User: The target is CT55 from a muroid rodent: MHLLLAMRQAYTSNDNFKLKSVRGIVTHLCPDYGWINDTIFFNPDMVCGNVPVNVGMSVIALVEEDETTHALKTIKVKAMSDPIYGIEPSEFDKRLCIKCVSYATQDNIFISKETFFPMQLLSGGFLPFKGDLLLVEYSLKPGTSNITIHTVSLLNSQNMDEVCVTSIDGRTGVVDDIIFFTLDSLQKPNGYTPGLYDIVNIVAVDSIQPHCSWRAVSMVPVEMCIDQA

The starting nanobody, numbered sequentially along its chain: QVQLVESGGGLVQAGASLRLSCAASGSLDPGSIRRLGWYRQAPGKQRELVAAIFASNNSLNYADSVKGRFTISRDRAKNMVYLQMNSLKPEDTAVYYCNFVYREEGYTRVSWGQGTQVTVSS

Backbone model:
Amino acid sequence: MHLLLAMRQAYTSNDNFKLKSVRGIVTHLCPDYGWINDTIFFNPDMVCGNVPVNVGMSVIALVEEDETTHALKTIKVKAMSDPIYGIEPSEFDKRLCIKCVSYATQDNIFISKETFFPMQLLSGGFLPFKGDLLLVEYSLKPGTSNITIHTVSLLNSQNMDEVCVTSIDGRTGVVDDIIFFTLDSLQKPNGYTPGLYDIVNIVAVDSIQPHCSWRAVSMVPVEMCIDQA
Amino acid sequence: QVQLVESGGGLVQAGASLRLSCAASGSLDPGSIRRLGWYRQAPGKQRELVAAIFASNNSLNYADSVKGRFTISRDRAKNMVYLQMNSLKPEDTAVYYCNFVYREEGYTRVSWGQGTQVTVSS
């Protein structure tokens, strides 16, 4: 009974604290920064996939509200300039939001204790982990509070070849000093255990992690390091 | 393993520039180098990345705190890596270390330098 209400809350606000998904338009742009809706500051490094943005472009921003000032700090920006192939006017009812994974089980992906998605809705075949950013496509029936979930996917992914494992701490580590991984959710060849200064090929996803904005979801060794730390 | 020697550190005023150099001892095949980097460690803090060059795709990575102020570069023929540090701030005060990750006989090897002190006074 609470699932529909909980799913609605997940689409309009993120229970992962003060994270909010805001739709807007780029209203000002300089080489070093820009504004969304004249009120939300961002810089180019926050844009998913490093795609160019322009004034007038529609975007979705994941923002965090400062507890003291209530100012919004931008975490990620997803550009919405990719047209969906001349889709019918009914596509104007579709909406997008960005949600952050709180935790996942074998069966469900949780935004909060009350807000979750069945694992079957996630495309891509990767195991989600705390901090991963999801792109949720949904629609609302006019005049109701009913929500239809169309797709759930990882917000962004990128192949990164011949990158270096730069930190190992038990079952977790870092690649290229900026990409977090954990053995709990890393797809890798059987028998391979990541080692410090191994050269690897990875697939990375946007993820909020301590000191990292990426998480590796898969890793394949290219050259293993023989030196001990 | 290759030994690395940093140089170019010192005491400077805020706003000044310094250029750090790191030289590899002996003959190291430039084609064997996979990654070159500068790290720093301030008193009471953990060592942190400053800048890196990835030899496979020639990409550069910079810590957010130094973007636009620091430039990493290399002299491939001499196996040197440099860090040009402009607009220095007191927060940049640290021991700076260089790091080479290189291939040797089908394996990856890693070497660290001894460090060079950079002190930025206000």

Expert: All structures and outcomes here are computed predictions, and none has been confirmed by experiment.

User: My colleague thinks the Y107F candidate binds more poorly than the starting design. Is that true?

Expert: Yes, the prediction agrees with your colleague. The binder's Y107, in CDR3, rests against the target's I226. Phenylalanine keeps the ring and drops only the hydroxyl, yet the candidate cannot be placed confidently on the target. The contact with I226 doesn't explain this. The starting design remains the running best.

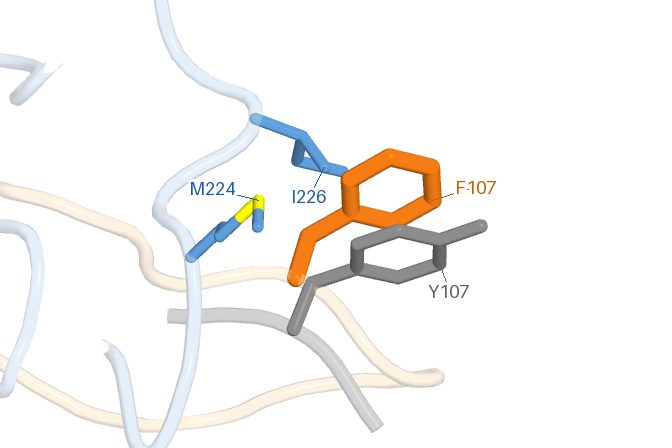
Y107F near the target's M224 and I226, overlaid on the earlier design's pose, with the old side chain gray, the new one orange and target residues blue. Only one of the repeated predictions is pictured each time, with dashes for its possible hydrogen bonds; a bond that most other predictions lack is treated as absent in the text.

User: If the binder carried R109M, would its binding get stronger?

Expert: No, it is predicted to weaken instead. R109 in CDR3 lies against the target's I226 and D227 and forms a salt bridge with D227. With methionine, no reliable binding mode emerges. Methionine has no charge to offer the aspartate, so losing that pairing is a plausible cause.

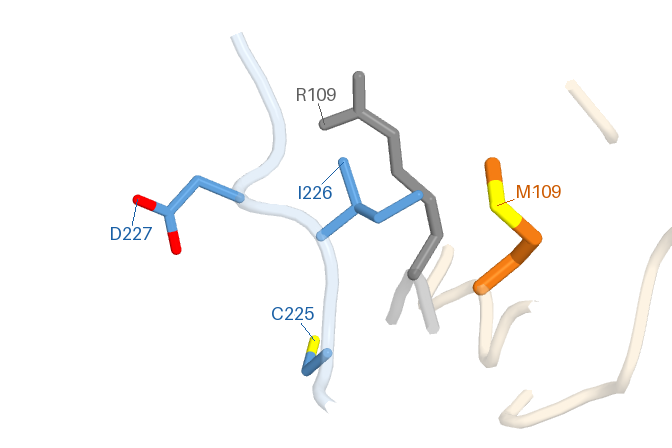
R109M with the target's C225, I226 and D227.

User: Is binding lost with V110K?

Expert: Yes, predicted binding declines. V110 in CDR3 sits against the target's Y197 and D227, and its backbone hydrogen-bonds to D227. The lysine candidate's placement is uncertain. Despite the acid nearby, a long, charged side chain may fit poorly where compact valine meets the aromatic ring.

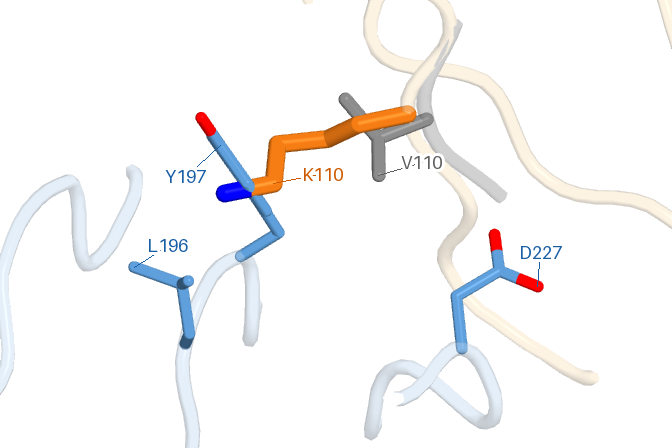
V110K overlaid on the earlier design's pose, with the target's L196, Y197 and D227.

User: Evaluate T108S: better binder, worse binder, or equivalent?

Expert: A far better binder, by prediction. T108 in CDR3 makes backbone-to-backbone hydrogen bonds with the target's M224 and I226 and touches C225. Serine keeps all of this, adds a hydrogen bond to the backbone of the target's Y197, and comes into contact with E223. Shedding threonine's methyl group probably lets the hydroxyl settle into a tight space. This candidate becomes the running best.

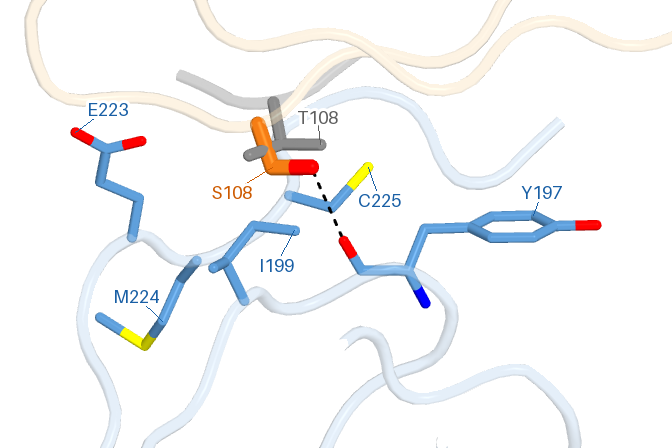
T108S with the target's Y197, I199, E223, M224 and C225.

User: With S108 in place, is it true that Y107F would leave binding unaffected?

Expert: No, predicted binding drops sharply. The binder's Y107 still leans on the target's I226, and phenylalanine again leaves the complex poorly defined. The same direction in both backgrounds suggests that a wholly nonpolar ring is unsuitable here, although the hydroxyl has no evident partner on the target.

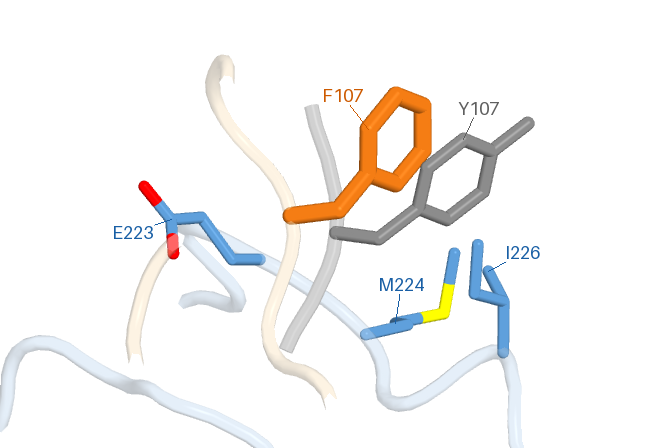
Y107F with the target's E223, M224 and I226.

User: What happens to affinity when Y107K is introduced?

Expert: Predicted affinity holds about steady. Lysine touches the target's I226 as tyrosine does, presumably through its carbon chain, so the aromatic ring appears dispensable. Unlike phenylalanine, both residues end in a polar group, which may be what matters. The running best keeps Y107.

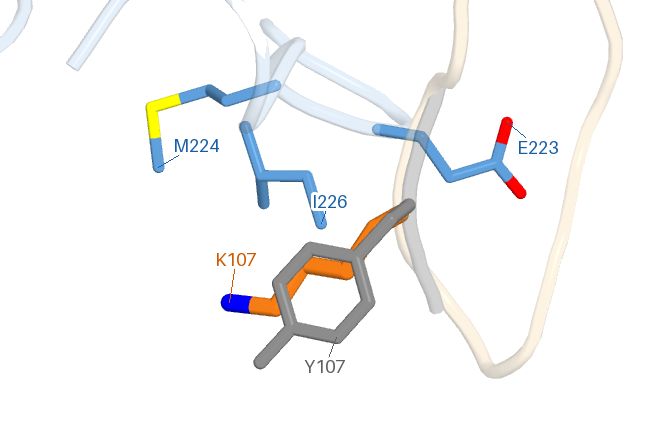
Y107K with the target's E223, M224 and I226.

User: My colleague expects the R35M candidate to bind more poorly than the running best. What is your opinion?

Expert: The prediction sides with your colleague, and by a wide margin. R35 in CDR1 contacts the target's T166 and forms a salt bridge with D177. Methionine cannot make that bridge, and the candidate finds no dependable position. In this background, the charge pair may help hold the binder in place.

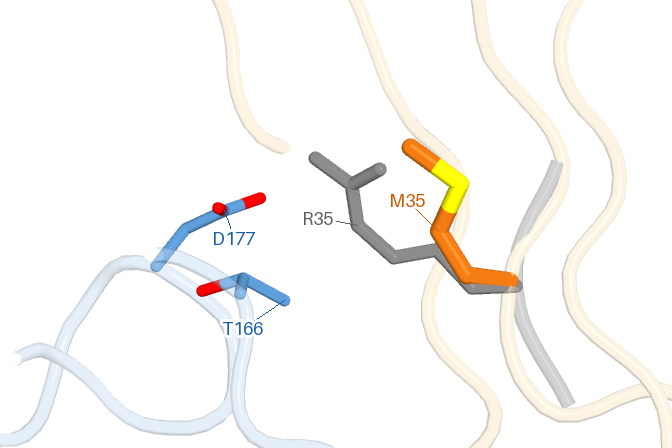
R35M overlaid on the earlier design's pose, with the target's T166 and D177.

User: Would R34Y make binding stronger?

Expert: No, it is expected to become much weaker. In the running best, R34 of CDR1 lies against the target's E162 and I199. With tyrosine, the way the chains meet is unresolved. A flexible, positive side chain likely suits this pairing of an acid and a hydrophobic residue better than a rigid, neutral ring does.

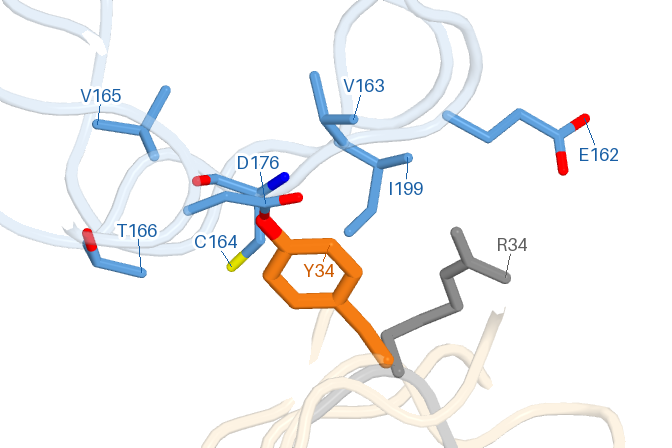
R34Y overlaid on the earlier design's pose, with the target's E162 through T166, D176 and I199.

User: Does S108N cost the binder any binding?

Expert: Yes, predicted binding falls steeply. The binder's S108 hydrogen-bonds to the target's backbone at Y197, M224 and I226 while nestling against E223 and C225. Asparagine is also polar, but gives no convincing complex. Since both threonine and asparagine fare worse than serine, space is probably the constraint.

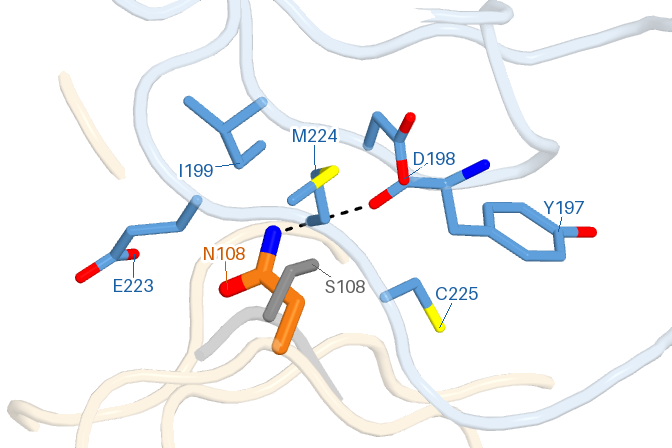
S108N with the target's Y197, D198, I199, E223, M224 and C225.

User: How does V110H rate: better, worse, or equivalent?

Expert: Far worse, as modelled. The binder's V110 fits against the target's Y197 and D227, with a backbone hydrogen bond to the latter, whereas the histidine candidate cannot be positioned with any certainty. Histidine and lysine are both larger and more polar than valine, so this spot seems to prefer a compact hydrophobic residue.

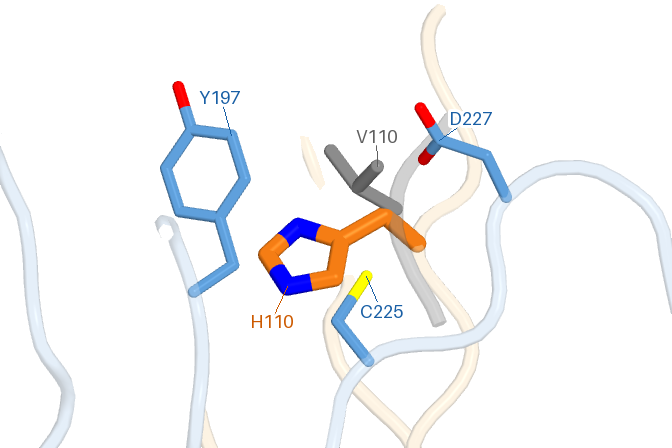
V110H with the target's Y197, C225 and D227.

User: Is it true that Y107R would leave binding unaffected?

Expert: Yes, essentially unaffected in the prediction. Arginine preserves the contact with the target's I226 and gains no salt bridge. Like lysine, it fits the idea that binder position 107 accepts a long side chain with a polar end. The running best is unchanged.

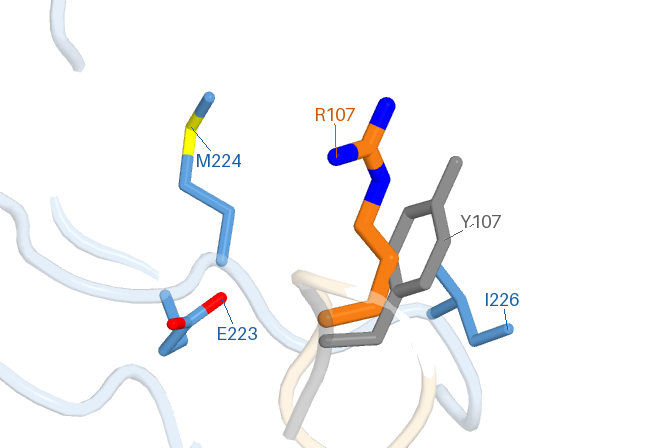
Y107R with the target's E223, M224 and I226.

User: What does N57R do to affinity?

Expert: Predicted affinity rises. N57 in CDR2 has no consistent contact with the target. Arginine reaches the target's V163 and D176 and forms a salt bridge with D176, while the binder's neighboring S56 gains a hydrogen bond to the backbone of the target's E162. Length and positive charge appear to turn an idle position into an anchor. The running best now carries T108S+N57R.

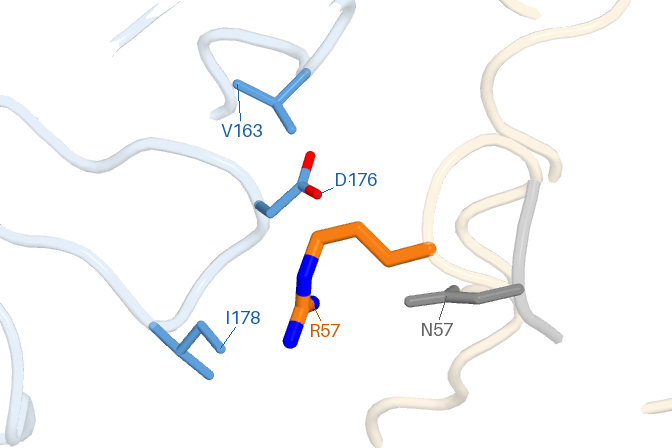
N57R with the target's V163, D176 and I178.

User: My colleague thinks R35M also binds more poorly when added to this running best. Is that so?

Expert: No, this time it is predicted to bind more strongly. The binder's R35 now touches the target's C164 and T166 and still pairs with D177. Methionine gives up the salt bridge but keeps the contacts with C164 and T166, which suit its uncharged, flexible chain. Elsewhere, the binder's Y39 and N99 gain hydrogen bonds to the target's Y197.

The only sequence difference from the earlier R35M candidate is N57R. One reading is that R57 now secures the binder to this acidic patch through D176, freeing position 35 to serve as a hydrophobic contact. R35M joins the running best.

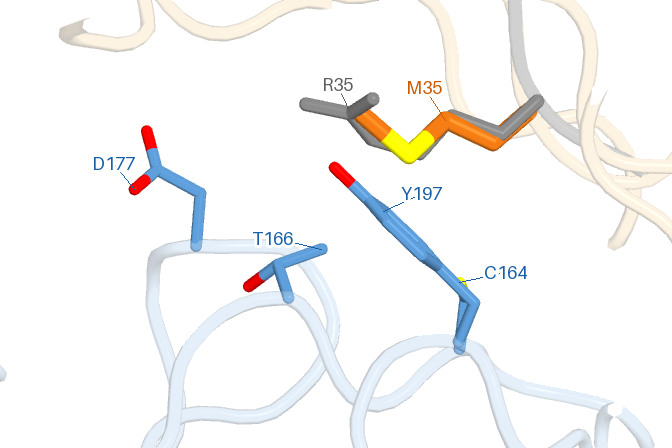
R35M with the target's C164, T166, D177 and Y197.

User: If the binder carried R34K, would binding get stronger?

Expert: No, predicted binding stays about the same. In this background, the binder's R34 forms a salt bridge with the target's E162 and rests on I199, and lysine does both. Set beside the tyrosine result, this suggests that a flexible, positive side chain matters more than arginine itself. R34 stays.

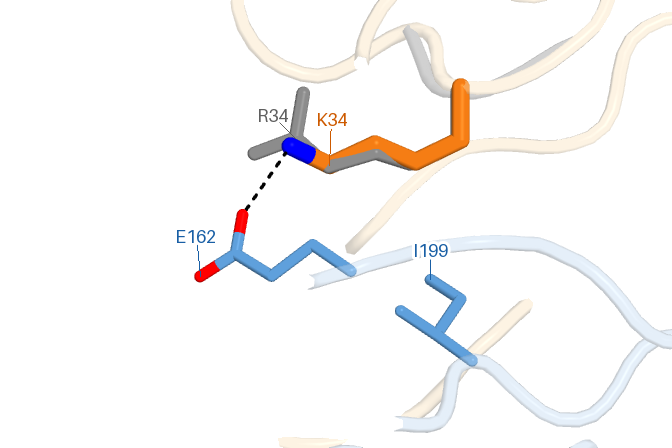
R34K with the target's E162 and I199.

User: Which design is best overall, and what does this target want from a binder?

Expert: The best carries T108S+N57R+R35M. It is predicted to bind far better than the starting design, with moderate confidence in the modelled interface.

Its sequence is: QVQLVESGGGLVQAGASLRLSCAASGSLDPGSIRMLGWYRQAPGKQRELVAAIFASRNSLNYADSVKGRFTISRDRAKNMVYLQMNSLKPEDTAVYYCNFVYREEGYSRVSWGQGTQVTVSS

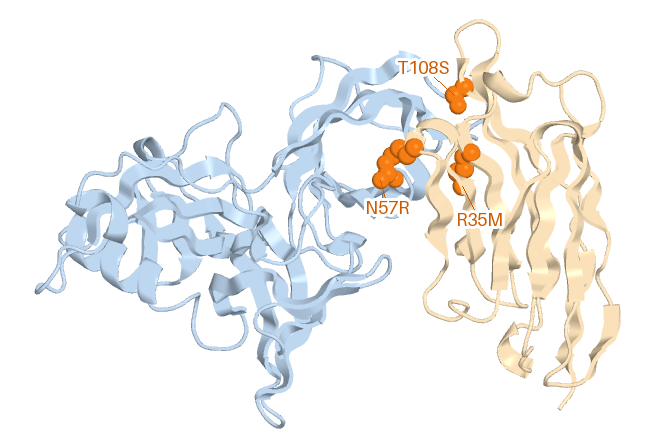
The whole final complex, with the target pale blue, the binder pale orange and the side chains that differ from the start as orange spheres.

The predictions favor a CDR3 that pairs its backbone with the target's M224 and I226, with a small serine at binder position 108 reaching the backbone of the target's Y197. They favor compact valine at 110 against that tyrosine's side chain, while 107 accepts tyrosine, lysine or arginine against I226.

They also favor positive binder residues facing the target's acids: arginine or lysine at 34 for E162, arginine at 57 for D176, and arginine at 109 for D227. The binder's R103 pairs with E162 and E223 as well, though no candidate tests it. Methionine at 35 is favored against the target's C164 and T166, but only with R57 present.

The choices to avoid, by these predictions, are side chains larger than serine at binder position 108, bulky polar ones at 110, phenylalanine at 107, tyrosine at 34, methionine at 109, and methionine at 35 without R57.